The target was a glyoxalase/fosfomycin resistance/dioxygenase domain-containing protein from Bacillaceae, and the binder was a nanobody.

Target sequence: MNILKVYTPVFIRNNQLEESIAFYEQLLGERSDLRFSYHEAGMEIATVSSILLVAGPEGSIAPVKEMKLALLVDSLNEWKEELVKKGATILSEPQEVPTGYNMFVRHPDGSLVEYIEWVNEKVAAINLIRDE

Starting nanobody sequence: QVQLQESGGGLVQAGGSLRLSCAASGSNVRILLLTWYRQAPGKQREWVATMLKGVLTGYASSVEGRFTLSRDNAKNTVYLQMNSLKPEDTAVYYCNLLHKGTEYWGQGTQVTVSS

This is the structural model for those sequences.
Amino acid sequence: MNILKVYTPVFIRNNQLEESIAFYEQLLGERSDLRFSYHEAGMEIATVSSILLVAGPEGSIAPVKEMKLALLVDSLNEWKEELVKKGATILSEPQEVPTGYNMFVRHPDGSLVEYIEWVNEKVAAINLIRDE
Amino acid sequence: QVQLQESGGGLVQAGGSLRLSCAASGSNVRILLLTWYRQAPGKQREWVATMLKGVLTGYASSVEGRFTLSRDNAKNTVYLQMNSLKPEDTAVYYCNLLHKGTEYWGQGTQVTVSS
Repeated sequence: MNILKVYTPVFIRNNQLEESIAFYEQLLGERSDLRFSYHEAGMEIATVSSILLVAGPEGSIAPVKEMKLALLVDSLNEWKEELVKKGATILSEPQEVPTGYNMFVRHPDGSLVEYIEWVNEKVAAINLIRDE
Repeated sequence: QVQLQESGGGLVQAGGSLRLSCAASGSNVRILLLTWYRQAPGKQREWVATMLKGVLTGYASSVEGRFTLSRDNAKNTVYLQMNSLKPEDTAVYYCNLLHKGTEYWGQGTQVTVSS
């Protein structure tokens, strides 16, 4: 049961997305490695190193704007059981997203945290579109 | 086909309360992102509140602390509890559901707050 990557979320408007990707690529010396639309949540998502860019209208972003971090993990079901034992509250059960599955968790300190499990086939399909 | 029906509007004195409902119907409809907007006469439609995944909520600064979203999963309905109402809250209130990339709107419900 492992945390594979820690993301810092950065919330922006849709018209800032291209500029923000370019800014973080230059700042961190890494190219964006994932970018996709999450239509059902009204969001555009991009990653640069440990930065998780979340772009959307104010109304789409507001429910998640307090999010402190996002954790890429190996198994949401195993982490869900462990988090409950540690006193966290599972706010949303594991649900399908374009990269695999996610859930939202309230840590005992009150922080809102996203937990993400990737499905390799889905992430690979997203990255094929980018490599064209 | 998704349909949305708002209800619960009416006339209330300033300081009063109302509860609006947005009921979603249709085959395979899931409420993932449901948003309340309002439009006063002569003004542009403005965002009021959003519910994501039935549990995460966000509010416009003008209503935060006075309005509360909640959900009844069995009825596929989202509620907007409006407390401490002000004349400035007078508007037609619309619910919006984003479902499989398409926006769906209700017909609206009138809220009138008298001073």

The starting site included target residues E40 and A41 beside the nanobody's CDR1, a stretch from E58 to P63 beside its framework and CDR2, and strand residues L91, F104 and L112 beside CDR2. Numbering was sequential along each chain, without an antibody scheme. All structures and outcomes described here are model predictions that have not been verified by experiment.

## Design 1

The first mutation was L to Y at position 52 in CDR2, where leucine had contacted target P63. Predicted affinity rose relative to the starting nanobody, and this design became the baseline. Tyrosine also reached target A41, V64 and F104, so its ring probably filled a nonpolar space that leucine had left partly empty.

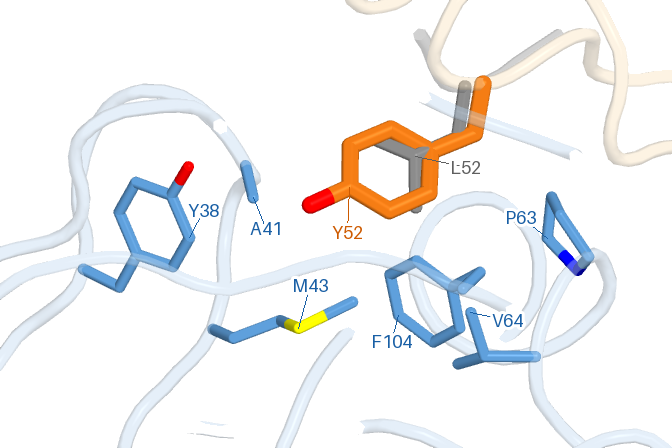
L to Y at position 52 near target A41, P63, V64 and F104, with the old side chain gray, the new one orange and the target blue. Throughout, dashed lines are the polar contacts of just the one model drawn; the description keeps to bonds found in a majority of the models.

## Design 2

This design combined L to I at position 33, L to Y at position 56 and G to P at position 58. Binder L33 had contacted target A41, L56 had covered target P63, F104 and L112, and G58 had grazed target A62 and P63. Much weaker binding was expected, and the baseline was kept. No reliable binding arrangement emerged, so contacts could not identify the cause.

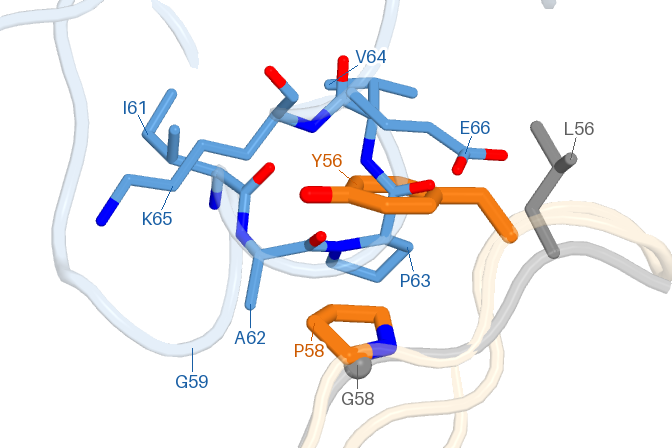
L to Y at position 56 and G to P at position 58, overlaid on the baseline pose near target A62, P63 and V64.

## Design 3

The mutation was K to V at position 53 in CDR2. Lysine had rested against target S92 and F104 and hydrogen-bonded to Q95 and N102. Modelled binding improved, making this the baseline. Valine contacted target S92, Q95 and F104 without those hydrogen bonds. A compact side chain may have been less costly to bury than a flexible, charged one.

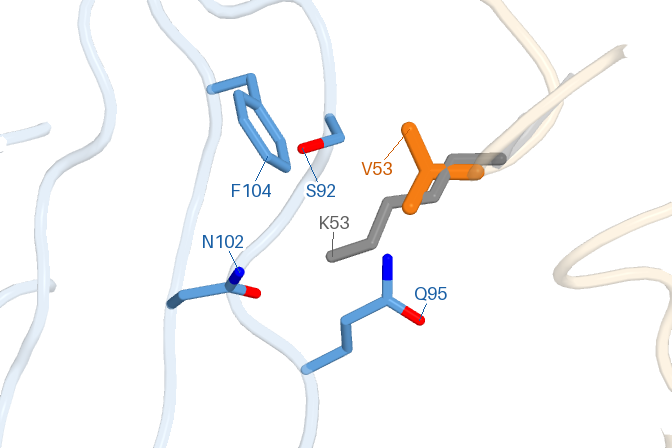
K to V at position 53 beside target S92, Q95, N102 and F104.

## Design 4

The mutation was K to G at position 100 in CDR3, whose backbone had hydrogen-bonded to target E40. It left predicted affinity near the baseline and was not adopted. Glycine only brushed E40, while binder L33 gained contact with target S60. The lysine side chain appeared dispensable.

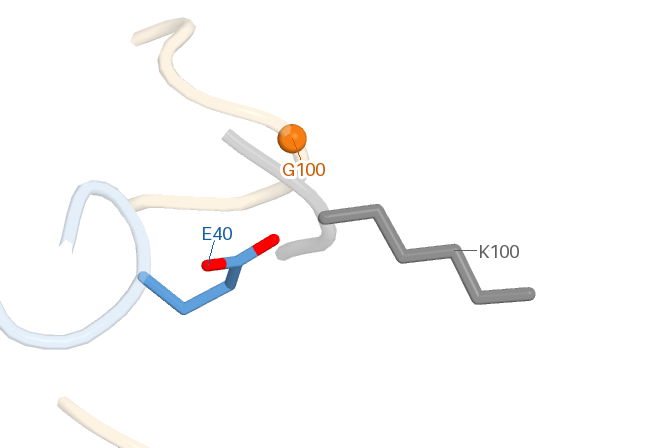
K to G at position 100 beside target E40.

## Design 5

This design combined L to F at positions 32 and 33 with G to S at position 58. The leucines had contacted target E40 and A41, respectively, and glycine had skimmed A62 and P63. Computed affinity fell sharply, and the mutations were discarded. Binder F32 added target Y38 and Q95, F33 added target S60, and S58 hydrogen-bonded to the target A62 backbone. However, binder L56 lost target P63 and L112, suggesting that the added bulk disturbed CDR2 packing.

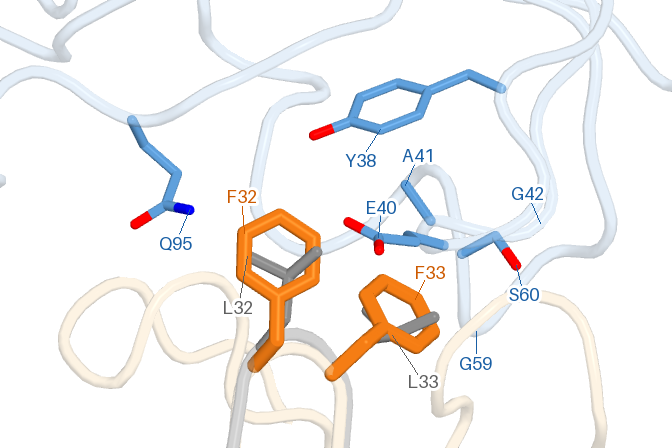
L to F at positions 32 and 33 near target Y38, E40, A41 and S60.

## Design 6

The CDR2 mutations were V to L at position 53, V to M at position 55 and T to R at position 57. Binder V53 had contacted target S92, Q95 and F104, V55 had met target L91, and T57 had grazed target A62 and P63. The design was expected to bind more weakly than the baseline and was dropped. The larger side chains found no new partners, and the nearly unchanged contacts did not explain the loss.

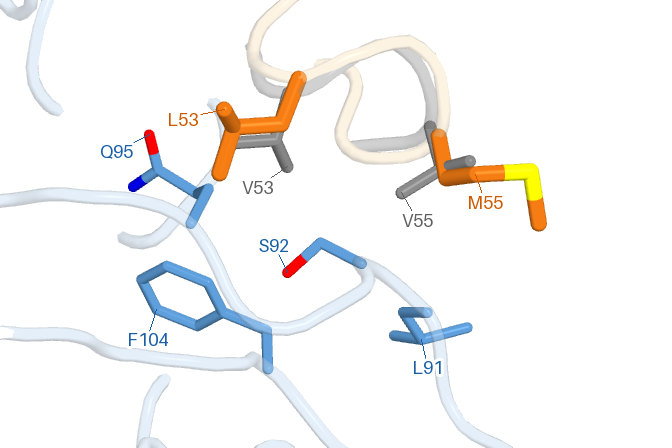
V to L at position 53 and V to M at position 55 beside target L91, S92, Q95 and F104.

## Design 7

The mutation was T to E at position 102 in CDR3, where threonine had made no persistent target contact. Modelled binding stayed about the same, as did the baseline. Glutamate also remained clear of the target, which probably explained the neutral result.

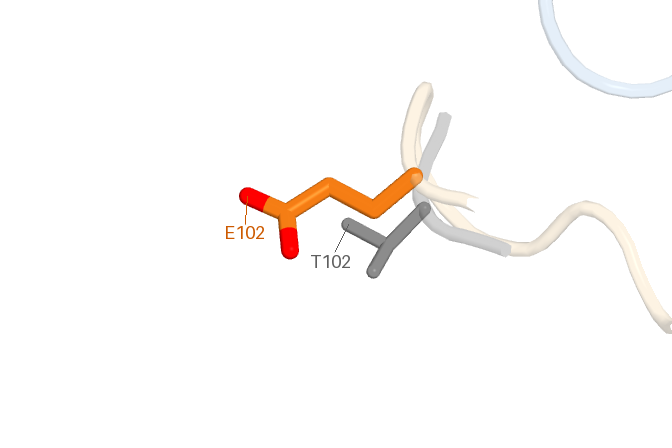
T to E at position 102, with no target residue close enough to draw.

## Design 8

The mutation was H to F at position 99, another CDR3 residue without a stable target contact. It held predicted affinity at about the baseline and was not retained. Phenylalanine only grazed target E40 and probably buried little surface.

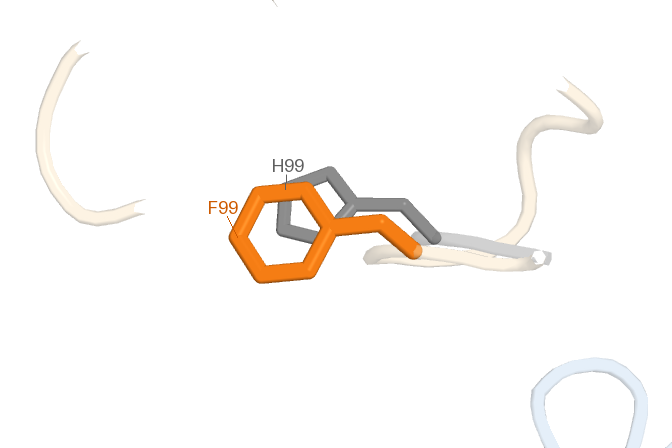
H to F at position 99, with no target residue near enough to show.

## Design 9

The mutation was L to S at position 32 in CDR1, where leucine had lain against target E40. Computed affinity remained roughly level, so the baseline stood. Serine scarcely reached E40. Binder Y52 gained a hydrogen bond to target Y38 while binder V53 lost target F104, changes that may have offset each other.

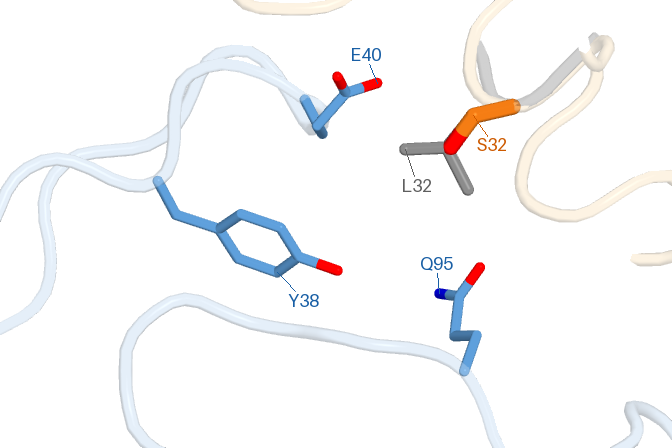
L to S at position 32 near target Y38, E40 and Q95.

## Design 10

This design combined Y to D at position 52, V to M at position 55 and L to I at position 56. Binder Y52 had contacted target A41, P63, V64 and F104, V55 had met target L91, and L56 had covered target P63, F104 and L112. Far weaker binding was expected, and the design was set aside. The pose shifted, aspartate only brushed target A41, and methionine moved to target M43, V64 and F104. Isoleucine kept its predecessor's partners and added target V64. Replacing an aromatic ring with a charge on this nonpolar surface was a plausible cause, but was not tested alone.

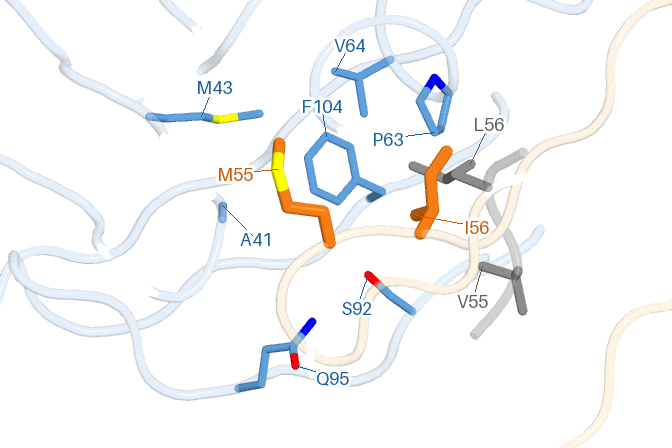
L to I at position 56 and V to M at position 55 near target M43, P63, V64 and F104.

## Design 11

The mutation was L to W at position 33 in CDR1, where leucine had contacted target A41. Modelled binding worsened, and leucine was kept. Tryptophan added target M43 and S60, but binder L32, Y52 and V53 lost target E40, A41 and F104, respectively. The large ring probably displaced its neighbors.

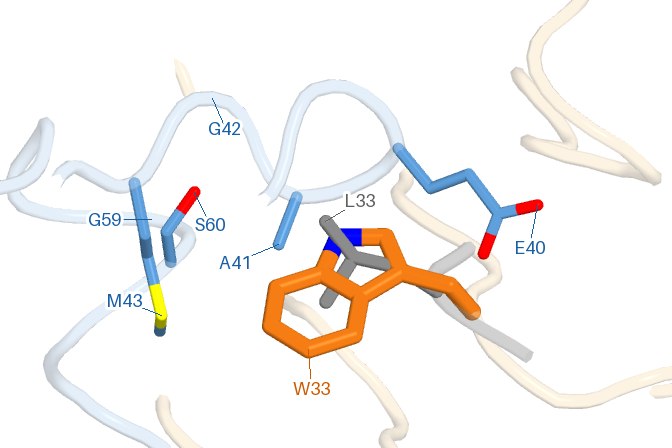
L to W at position 33 near target A41, M43 and S60.

## Design 12

The mutations were R to Y at position 30, Y to M at position 52 and V to I at position 55. Binder R30 had hydrogen-bonded to target Q95, Y52 had spanned target A41, P63, V64 and F104, and V55 had contacted target L91. Together they lowered predicted affinity and were not carried forward. In a shifted pose, binder Y30 made no lasting contact, M52 retained only target P63, and I55 moved to target Q95 and F104. Both the lost hydrogen bond and the reduced packing could have contributed.

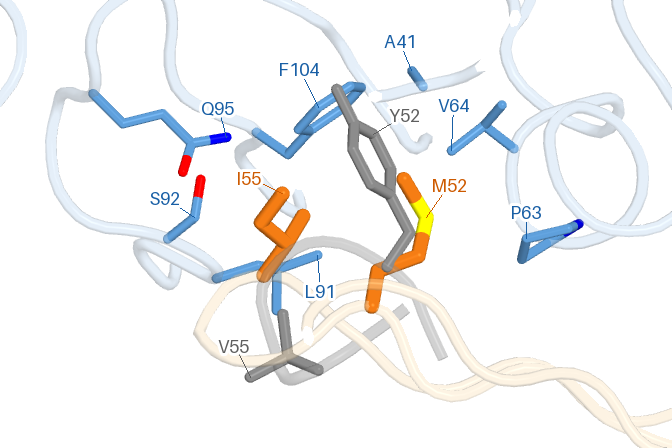
Y to M at position 52 and V to I at position 55 near target P63, L91, Q95 and F104.

## Design 13

The CDR3 mutations were K to G at position 100, G to A at position 101 and T to E at position 102. Binder K100 had made a backbone hydrogen bond to target E40, G101 had grazed target H39 and E40, and T102 had lacked a regular partner. Computed affinity rose, and all three mutations entered the baseline. Binder G100 kept the bond to E40, A101 brushed target H39, the E102 backbone hydrogen-bonded to H39, and L98 gained contact with it. The mutations at 100 and 102 had each been neutral, so the gain may have come from alanine or from the combination reshaping the loop.

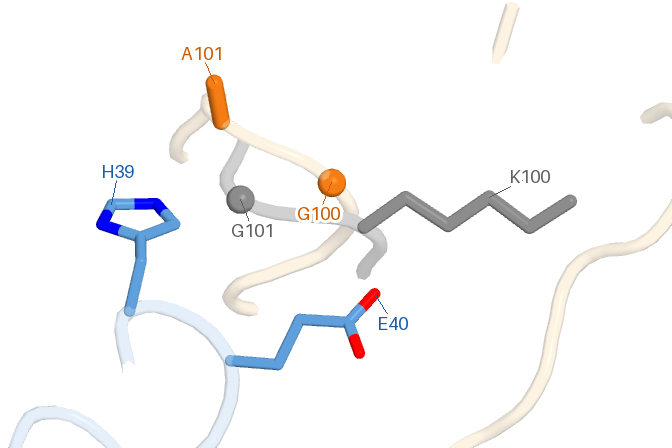
K to G at position 100 and G to A at position 101 beside target H39 and E40.

## Design 14

The mutation was G to I at position 58, where glycine had lightly touched target A62 and P63. Much weaker binding was expected than for the baseline, and glycine was kept. The model could not place the nanobody reliably. There may have been little room for a side chain here, consistent with the large losses in the designs containing proline or serine.

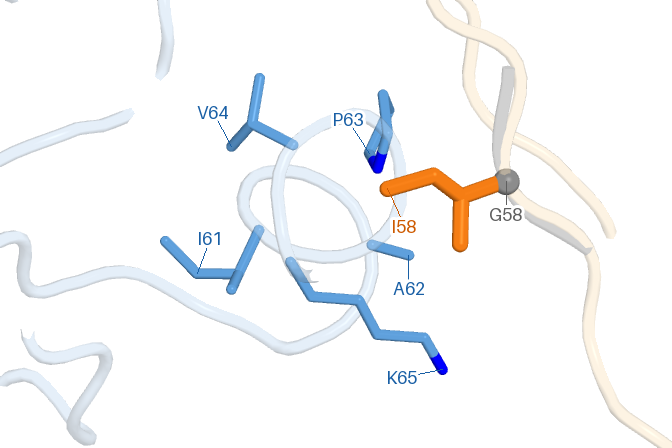
G to I at position 58, overlaid on the baseline pose near target A62, P63 and V64.

## Design 15

The mutation was H to Y at position 99, where histidine now skimmed target E40. Modelled binding was essentially unchanged, and histidine stayed. Tyrosine made only marginal contact with target H39 and E40, suggesting, as phenylalanine had, a peripheral position.

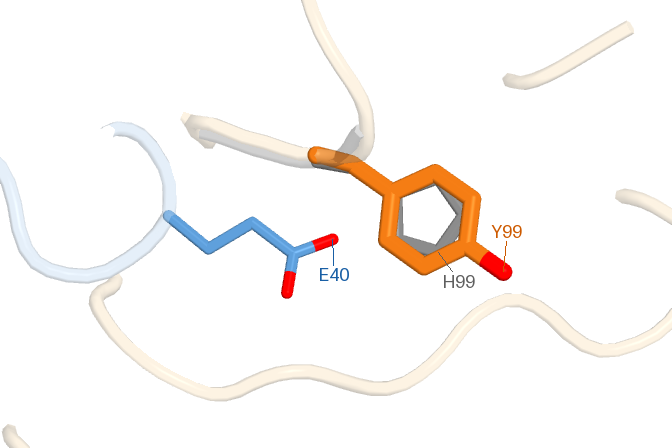
H to Y at position 99 beside target E40.

## Design 16

The mutation was T to V at position 50 in CDR2. Threonine had contacted target G59 and P63 and hydrogen-bonded to the G59 backbone. The change lowered predicted affinity and was not adopted. Valine, similar in shape, kept both packing contacts but lacked the hydroxyl, pointing to the lost hydrogen bond as the cause.

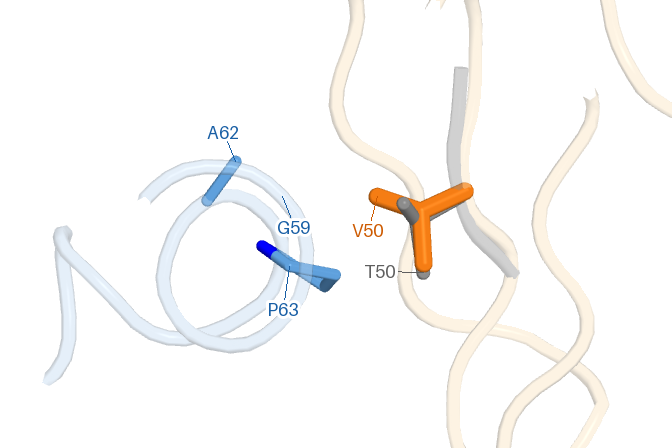
T to V at position 50 beside target G59, A62 and P63.

## Design 17

The mutation was L to D at position 32, where leucine now contacted target Y38, E40 and A41. Computed affinity fell, and the baseline was retained. Aspartate held no consistent target contact, and binder L33, Y52 and L98 lost target S60, M43 and H39, respectively. Because serine had been tolerated, albeit on an earlier baseline, repulsion from target E40 seemed likelier than lost bulk alone.

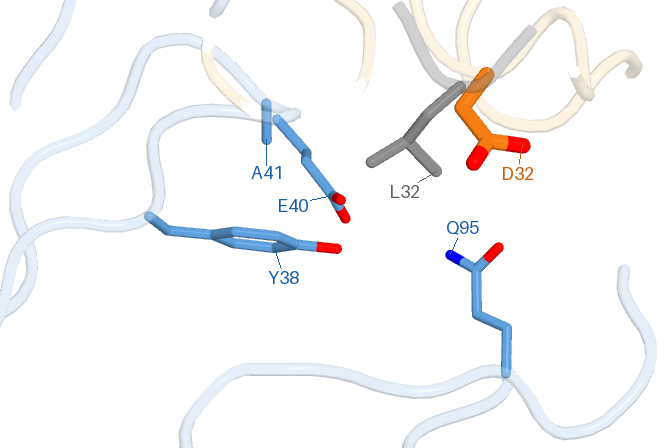
L to D at position 32 near target Y38, E40 and A41.

## Final design and target preferences

Design 13 was the best overall, with a confidently modelled interface and much stronger predicted binding than the starting nanobody. It carried Y52, V53, G100, A101 and E102.

Final sequence: QVQLQESGGGLVQAGGSLRLSCAASGSNVRILLLTWYRQAPGKQREWVATMYVGVLTGYASSVEGRFTLSRDNAKNTVYLQMNSLKPEDTAVYYCNLLHGAEEYWGQGTQVTVSS

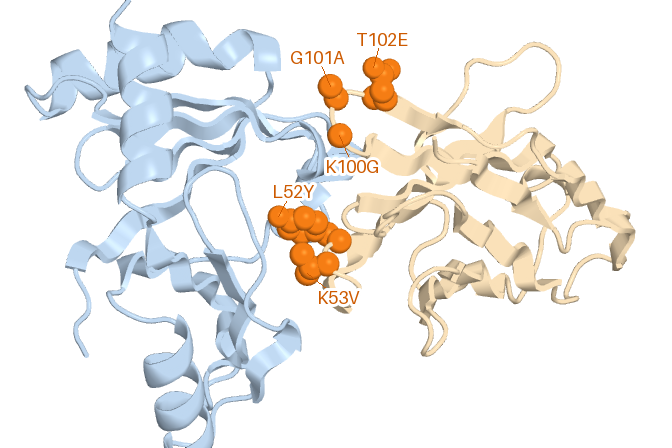
The final complex, with the target pale blue, the binder pale orange and side chains differing from the start as orange spheres.

The predictions favored nonpolar CDR2 packing, with an aromatic residue at binder position 52 against target A41, M43, P63, V64 and F104, and a compact valine at 53 against target S92 and F104. Binder V55 and L56 extended this surface to target L91 and L112, although neither was varied alone. Around target G59, the preferred arrangement had a hydroxyl at binder position 50, supported by the unvaried framework W47. At the edges, binder R30 hydrogen-bonded to target Q95, L32 and L33 covered target E40 and A41, and the CDR3 backbone at 100 and 102 bonded to target E40 and H39. Position 99 tolerated aromatic replacements without gain.

The predictions argued against replacing binder G58, placing a bulky ring at 33, putting a negative charge at 32 or removing the hydroxyl at 50. Added contacts were often unhelpful when established ones were lost.